Target, hydrogenase maturation protease from Gammaproteobacteria: MKRVVIGIGSPLGADQAGWRVVEQLQQLQQLQQHHSIRDLDYLQLDRPGVALLQQMRGYQQVILVDAVLLGREEMEPVVLERSDLLQQSPSHFSTHATGIAETIALGVVLDELPQQLSLVGVPLFSVDAEFSTEAIQKAVNAVLNLLGMM

Starting nanobody binder, numbered sequentially: QVQLVESGGGSVQAGGSLRLSCAASGYTEGDPLIGWFRQAPGKEREGVAALGVDDGKGYYADSVKGRFTVSLDNAKNTVYLQMNSLKPEDTALYYCAAIAVRGSGVQTLSLYFYWGQGTQVTVSA

This is the structural model for those sequences.
């Protein structure tokens, strides 16, 4: 099963949270060096827009990691799976404005979404907030759980 | 209230062309992704083409690439599907759909699906 964890972000401060989660995962894999994760890739993308759909092609499991603006103090990540992301009406989901919603909509039109698709949202209080080490660690744990490694 | 009005369907012989229109109105939250779907008798509804909001480019299912073109007329707020080199297997009820992909501010994105009533395309051998 070919799998990828995609950190989505930008160079703007706390908007790097998705990239930090991917960096922590790669660091953990390096320290464990005895785990053969031959079918697991890690990507960091800078505001990819609809190009994200092309990056997901060929993977059976895709885990997107992005900052999510909640307007409150929160350390627990938002975890949405394929069924949560594909609910049409009356459904709502919340994500940082990165083009994920358009990518999902386009993937629906073209029938090109991966078989397993998840979003792990790293919570931010506000656009100017710093992301916490605890929030990053909890998001790392959520990704590991989705990968079946916890 | 979101409204989608499709037109341009009809009957044509194989090798012919048709142009479908989708006039969209009533959006209160951002610009939607406009896509075309089709459903042949006894088959599941399938996506055909979409117009990307951010890049303005057309995206196509493999079965129609090179034959179909999606475009936008901003002045009329209308998305077109130009269908060339039509084949009998293109016979279907064609739907326009709007998928609202924009949220309010930086805090939420809302995903809403709206469907037109469909326009029939029949391609005879």
């Amino acid at each position: 099963m070919k799998r990828v964890v995609i950190g989505i972000g930008s160079p703007l401060g706390a908007d790097q949270a998705g990239w930090r989660v991917v960096e922590q995962l790669q660091q953990l894999q390096q320290l464990q060096q005895h785990h053969s994760i031959r079918d697991l890739d890690y990507l960091q993308l800078d505001r990819p827009g609809v190009a994200l759909l092309q990056q997901m092609r060929g993977y059976q499991q895709v885990i997107l990691v992005d900052a999510v603006l909640l307007g409150r103090e929160e350390m627990e990540p938002v975890v949405l799976e394929r069924s949560d992301l594909l609910q049409q009406s009356p459904s709502h989901f919340s994500t940082h404005a990165t083009g994920i919603a358009e990518t999902i909509a386009l993937g629906v039109v073209l029938d090109e979404l991966p078989q397993q698709l998840s979003l792990v949202g790293v919570p931010l209080f506000s656009v100017d907030a710093e992301f916490s080490t605890e929030a990053i660690q909890k998001a790392v744990n959520a990704v590991l759980n989705l990968l079946g490694m916890m | 209230q979101v409204q989608l009005v499709e037109s341009g369907g009809g009957s044509v012989q194989a090798g012919g062309s048709l142009r479908l229109s989708c006039a969209a109105s009533g959006y209160t939250e951002g610009d939607p992704l406009i896509g075309w779907f089709r459903q042949a008798p006894g088959k599941e509804r399938e996506g055909v083409a979409a117009l990307g909001v951010d890049d303005g480019k057309g995206y196509y299912a493999d079965s129609v690439k090179g034959r179909f073109t999606v475009s936008l007329d901003n002045a009329k707020n209308t998305v077109y599907l130009q269908m060339n080199s039509l084949k009998p297997e293109d016979t279907a009820l064609y739907y326009c759909a709007a998928i609202a992909v924009r949220g309010s501010g930086v805090q939420t994105l809302s995903l809403y699906f709206y469907w037109g009533q469909g326009t029939q395309v029949t391609v005879s051998a």

All structures and binding effects here are inferred by computation, not observed.

In the binder's CDR3, Thr108 grazes target Ser94, while Leu109 and Leu111 brush target Ala101 and nearby residues. Do T108R, L109I and L111Y together improve or worsen binding relative to the reference, the best design so far?

Prediction: They worsen it, so the starting design remains the reference. No reliable pose emerges to explain why.

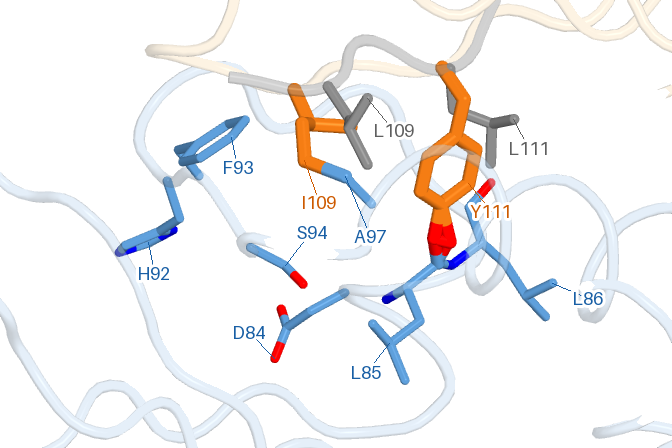
L111Y and L109I near target Leu85 and Phe93, with old side chains gray, new ones orange and target residues blue. Throughout, dashed lines are the polar contacts of just the one model drawn; the discussion ignores those that don't recur across predictions.

Binder Asp54, in CDR2, lies near the like-charged target Glu102, while Val106 and Phe113, in CDR3, rest on target Leu69 and Gln88. Do D54H, V106M and F113H bring about stronger binding?

Prediction: No, binding matches the reference, which stays. His54 hydrogen-bonds to Glu102 and His113 keeps Gln88, but Met106 hardly reaches Leu69, so gain and loss may cancel.

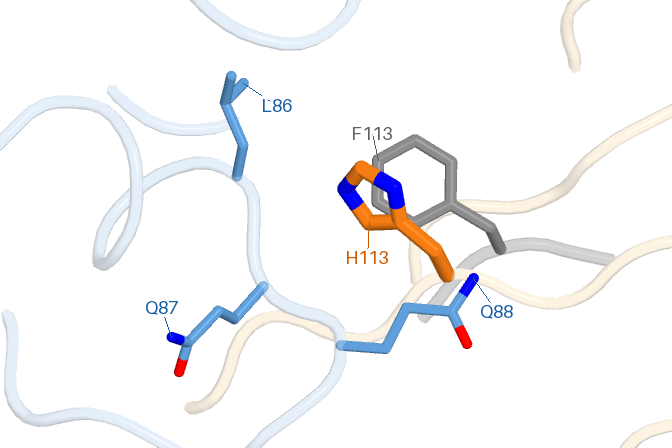
F113H beside target Leu86, Gln87 and Gln88.

Binder Gly52, also in CDR2, skims target Glu102, with Asp54 close by and Val106 on target Leu69. Does the G52I, D54S, V106Y variant bind more tightly?

Prediction: Yes, and it becomes the reference. Binder Ile52 and Tyr59 now meet target Val50, and Tyr106 holds Leu69, though binder Val53 loses Glu102. Added hydrophobic contact and relief of charge repulsion could both contribute.

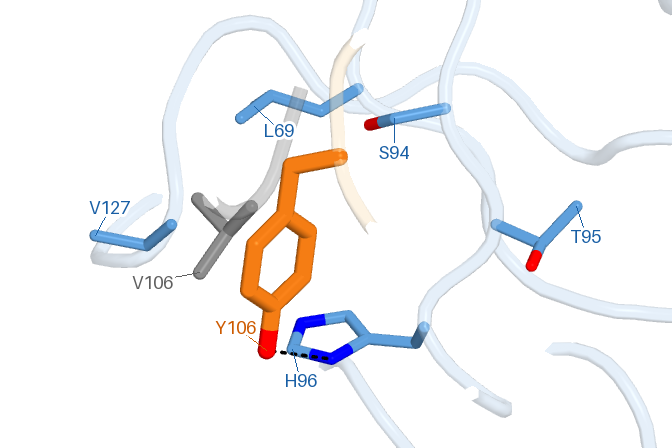
V106Y near target Leu69, His96 and Val127.

Binder Leu111 lightly touches target Gln88, Ala101 and Ile104. Is L111T a neutral change?

Prediction: No, it is detrimental and is dropped. Thr111 only grazes the target's Gln87–Ser89 loop, although binder Ser110 gains target Pro90. A small polar side chain probably suits the hydrophobic helix face poorly.

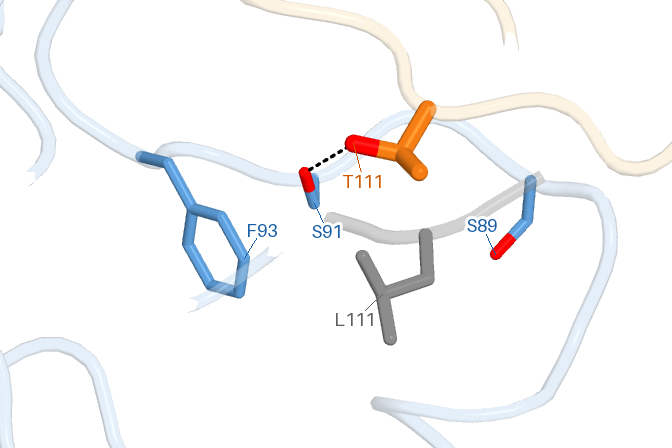
L111T near target Ser89, Ser91 and Phe93, with the old binder laid onto the new pose.

Binder Leu33, in CDR1, sits against target Ala105 and Leu106, Thr108 skims target Ser91 and Phe93, and Leu111 borders target Ile104. Do L33G, T108M and L111K improve or worsen binding?

Prediction: They worsen it and are discarded. The pose is uncertain, but stripping one leucine and swapping another for a charge plausibly costs hydrophobic contact.

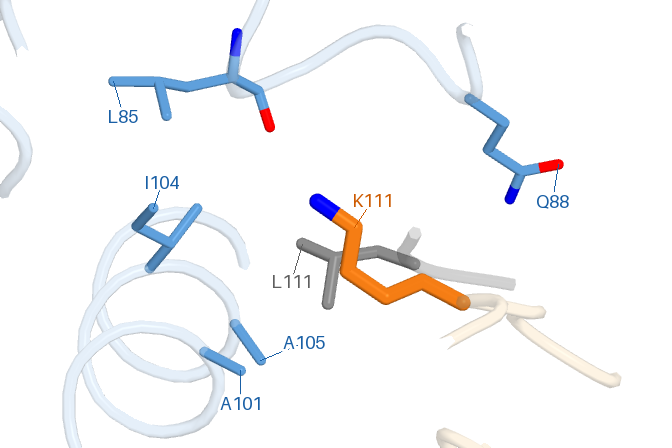
L111K near target Leu85, Ala101 and Ile104, with the variant laid onto the earlier pose.

In CDR3, binder Gly103 has no lasting contact and Leu109 just reaches target Phe93. Do G103I and L109W bring about stronger binding?

Prediction: Yes, stronger binding results, and both are kept. Trp109 lies against target Leu85, Ile100, Ala101 and Ile104, Ile103 brushes target Thr98, and binder Tyr106 gains target Leu70. The broad indole covering a nonpolar patch is a likely reason, though neither mutation is tested alone.

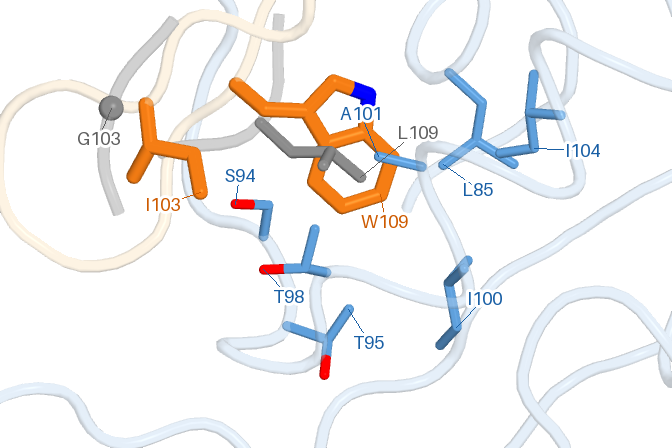
L109W and G103I near target Leu85, Thr98, Ile100 and Ile104.

Binder Ser110 and Tyr112 lean on target Gln88, and Phe113 on target Val108. Does the S110T, Y112D, F113W variant bind more tightly?

Prediction: No, binding is essentially unchanged, and the reference stands. Thr110 moves to target Ser89, and Trp113 spans Gln88 and Val108. Asp112 keeps little contact and binder Asp62 loses its salt bridge to target Arg57, perhaps offsetting the gains.

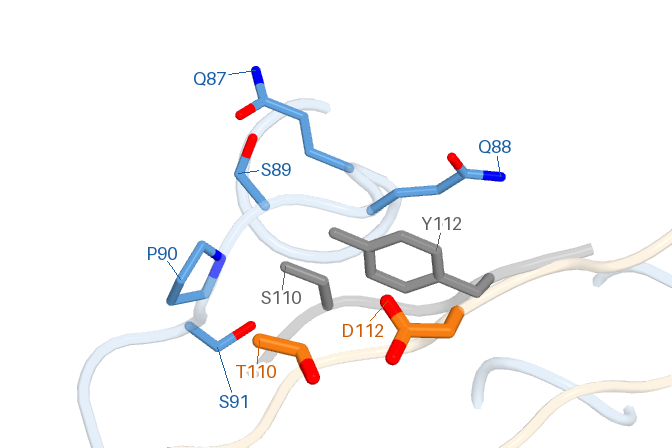
S110T and Y112D along the target's Gln87–Ser91 loop.

Binder Leu33 still contacts target Ala105 and Leu106. Is L33F neutral for binding?

Prediction: No, it is detrimental, so leucine stays. Phe33 adds target Val109, but binder Trp109 loses target Ile104 while gaining Leu119, and the Arg57 salt bridge and a Gln88 contact disappear. The bulky ring may displace the rest of the interface.

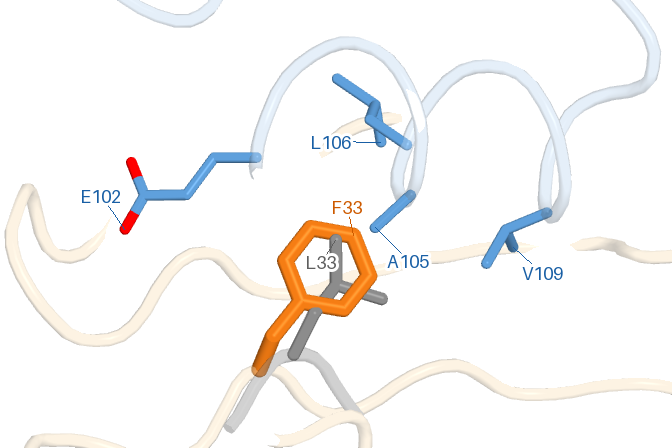
L33F beside target Ala105, Leu106 and Val109.

Binder Ile52 contacts target Val50, Gln107 grazes target His92 and Phe93, and Ser110 rests on target Gln88. Do I52L, Q107K and S110E improve or worsen binding?

Prediction: Neither; they look neutral and are not kept. Leu52 adds target Glu102, binder Tyr106 loses target Leu70, and the new charges find no salt bridge, which may explain the lack of gain.

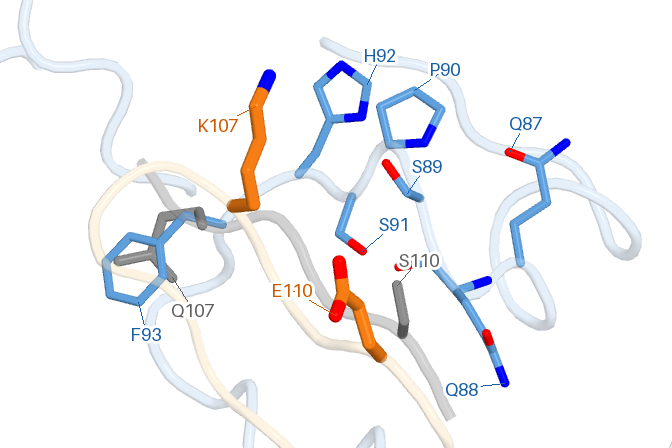
Q107K and S110E along the target's Gln87–Phe93 loop.

Binder Val101, in CDR3, sits on target Ala101. Does V101I bring about stronger binding?

Prediction: Yes, and it joins the reference. Ile101 reaches target Glu102 as well, and binder Trp109 gains target His92. The extra carbon probably fills space against the helix.

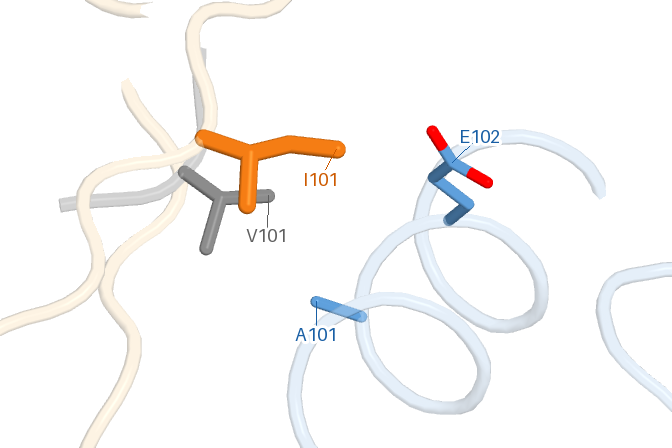
V101I beside target Ala101 and Glu102.

In CDR3, binder Ser104 has no consistent partner, while Leu111 now contacts target Ala105. Does the S104D, L111F variant bind more tightly?

Prediction: No, binding is about the same, and the reference holds. Phe111 covers target Ala101, Ile104 and Ala105 and makes a backbone hydrogen bond to target Gln88, while Asp104 stays unpaired. Possibly offsetting this, binder Ile99 loses Ala105, Trp109 loses His92, and binder Asp62 nears the like-charged target Glu112.

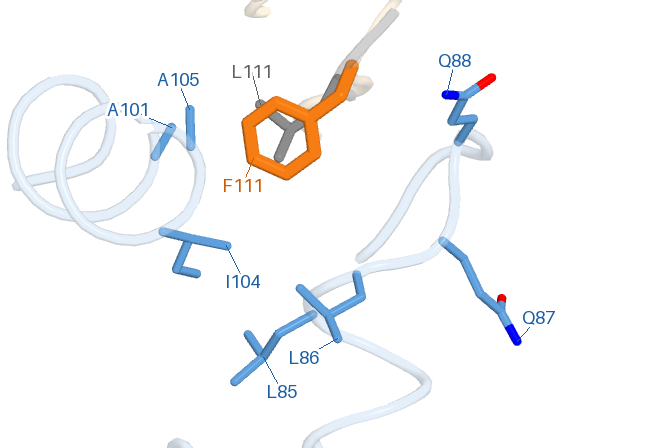
L111F near target Gln88, Ala101, Ile104 and Ala105.

Binder Leu33 and Leu111 share target Ala105, Thr108 lies along target Ser91–Phe93, and Ser110 hydrogen-bonds to the backbone of target Gln88. Is combining L33V, T108G, S110T and L111F neutral?

Prediction: No, it is beneficial, and all four carry forward. Phe111 spreads over target Leu86, Ala101, Ile104 and Ala105, Val33 retains Ala105, and binder Trp109 hydrogen-bonds to the backbone of target Leu85. Gly108 and Thr110 only skim the target's loop, perhaps letting the aromatic rings settle.

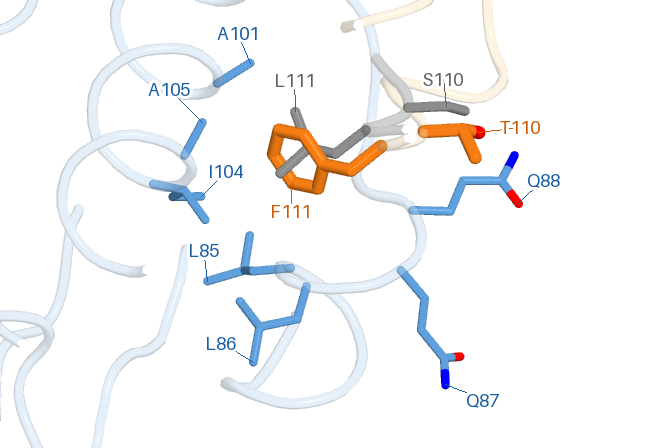
L111F and S110T near target Leu86, Gln87 and Ile104.

Binder Val33 and Phe111 contact the target helix around Ala105, while Gly35 in CDR1 grazes target Val109 and Gly108 grazes target Ser89–Ser91. Do V33R, G35A, G108N and F111Q improve or worsen binding?

Prediction: They worsen it greatly and are rejected. No dependable pose remains, but arginine and glutamine seem ill suited to this nonpolar surface.

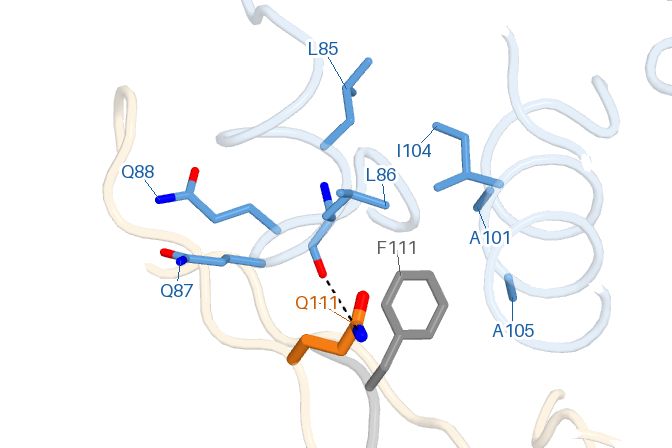
F111Q near target Leu86, Ala101, Ile104 and Ala105.

Binder Ser54 hydrogen-bonds to target Glu102, Tyr59 in CDR2 covers target Val50 and Leu106, and Ile99 in CDR3 meets target Ala105. Do S54H, Y59S and I99S bring about stronger binding?

Prediction: No, binding weakens sharply, and the reference stays. The pose is unresolved, though two small serines probably cannot replace the lost packing.

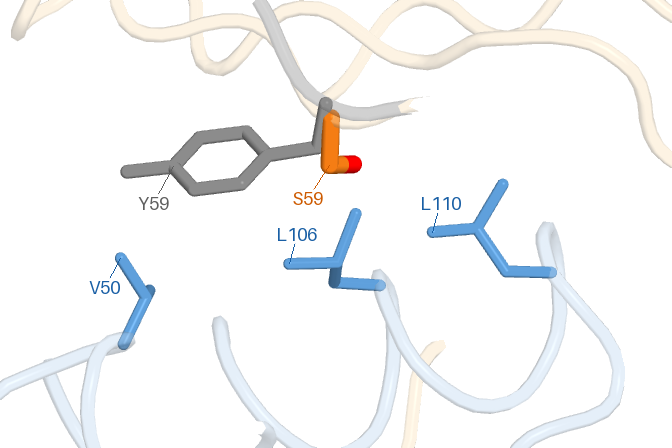
Y59S near target Val50, Leu106 and Leu110, with the variant laid onto the earlier pose.

In the binder's CDR3, Gly105 brushes target His92, Phe111 bridges target Leu86 and the Ala101–Ala105 stretch, and Phe113 contacts target Val108. Does the G105A, F111I, F113Y variant bind more tightly?

Prediction: No, binding is weaker, so it is set aside. Ile111 keeps only Leu86, Tyr113 loosens from Val108, and Ala105 of the binder merely skims target Leu70 and Phe93. Reduced coverage of the helix is a plausible cause.

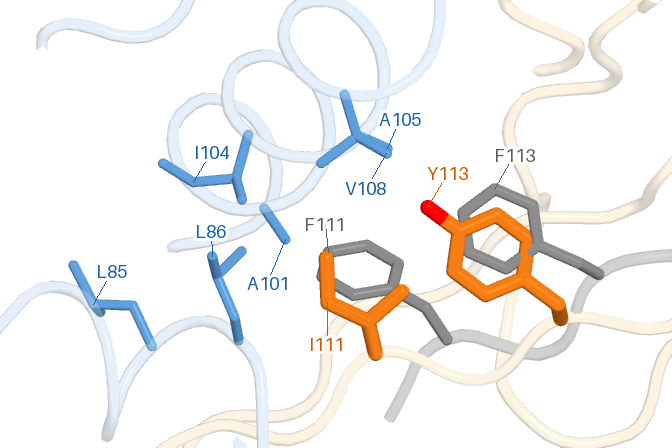
F111I and F113Y near target Leu86, Ile104 and Val108.

Binder Thr110 grazes target Gln87, Tyr112 now has no regular contact, and Phe113 rests on target Val108. Are T110R, Y112E and F113W together neutral?

Prediction: No, they are beneficial and form the new reference. Arg110 lies against target Gln88, Trp113 keeps Val108, and binder Glu112 has no steady partner. Binder Val33 gains target Glu102 as Ile99 loses target Ala105. These modest shifts do not clearly explain the gain.

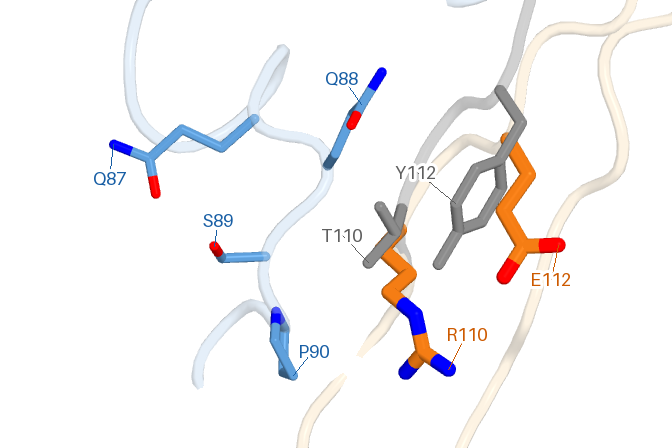
T110R and Y112E beside the target's Gln87–Pro90 loop.

Binder Ser54 bonds to target Glu102, Tyr59 covers target Val50 and Leu106, Gln107 skims target Pro90–His92, and Phe111 sits on target Ala101, Ile104 and Ala105. Do S54H, Y59L, Q107Y and F111W improve or worsen binding?

Prediction: They worsen it and are not adopted. His54 keeps the hydrogen bond and Trp111 trades Ala101 for target Leu85 and Leu86, but Leu59 loses Val50 and Tyr107 hardly engages. Binder Ile103 and Tyr106 also lose target Thr98 and Leu69, suggesting a displaced CDR3.

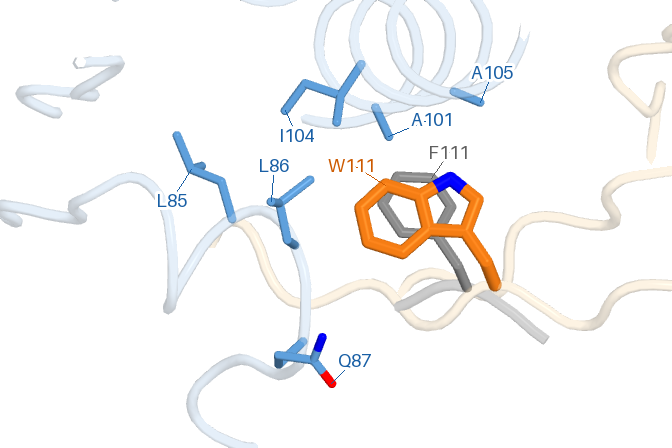
F111W near target Leu85, Leu86, Ile104 and Ala105.

Binder Gly35 just reaches target Val109, Ser54 hydrogen-bonds to target Glu102, and Tyr106 lies across target Leu69–Gly71. Do G35T, S54G and Y106F bring about stronger binding?

Prediction: No, binding weakens greatly, and the reference stays. Thr35 meets Val109 while binder Ala50 loses it, Gly54 gives up the hydrogen bond, and Phe106 keeps only Leu69. Crowding and the two lost hydroxyls could each contribute.

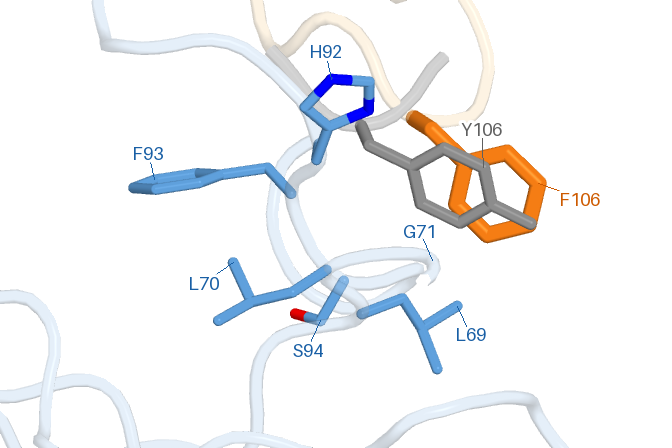
Y106F beside target Leu69, Leu70 and Gly71.

The best design overall is the T110R, Y112E, F113W variant, with a confidently modelled interface and far better predicted binding than the start: QVQLVESGGGSVQAGGSLRLSCAASGYTEGDPVIGWFRQAPGKEREGVAALIVSDGKGYYADSVKGRFTVSLDNAKNTVYLQMNSLKPEDTALYYCAAIAIRISGYQGWRFEWYWGQGTQVTVSA

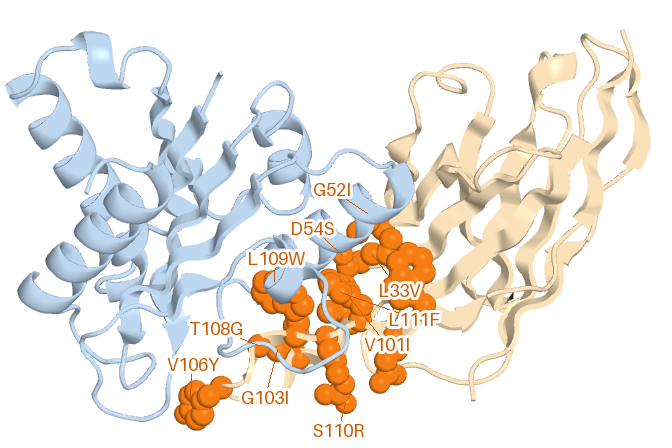
The final complex, target pale blue and binder pale orange, with side chains that differ from the start as orange spheres.

The predictions favor hydrophobic coverage of the target's helical face from Ala97 to Val109. Binder Trp109 and Phe111 supply aromatic rings around target Ile104, Ile101 and Ile103 add branched side chains, and Trp113 covers target Val108. Binder Val33 meets target Ala105, while framework Phe37 and the small Ala50 meet target Val109. At the edges, binder Ile52 and Tyr59 cover target Val50 and Leu106, and Tyr106 covers target Leu69–Gly71.

The favored polar contacts are few: binder Ser54 hydrogen-bonds to target Glu102, Trp109 to the backbone of target Leu85, and Asp62 pairs with target Arg57. The predictions argue most directly against phenylalanine at binder position 33 and threonine at 111. Evidence from combined mutations also discourages charges at those two positions, shrinking Tyr59 and enlarging Gly35.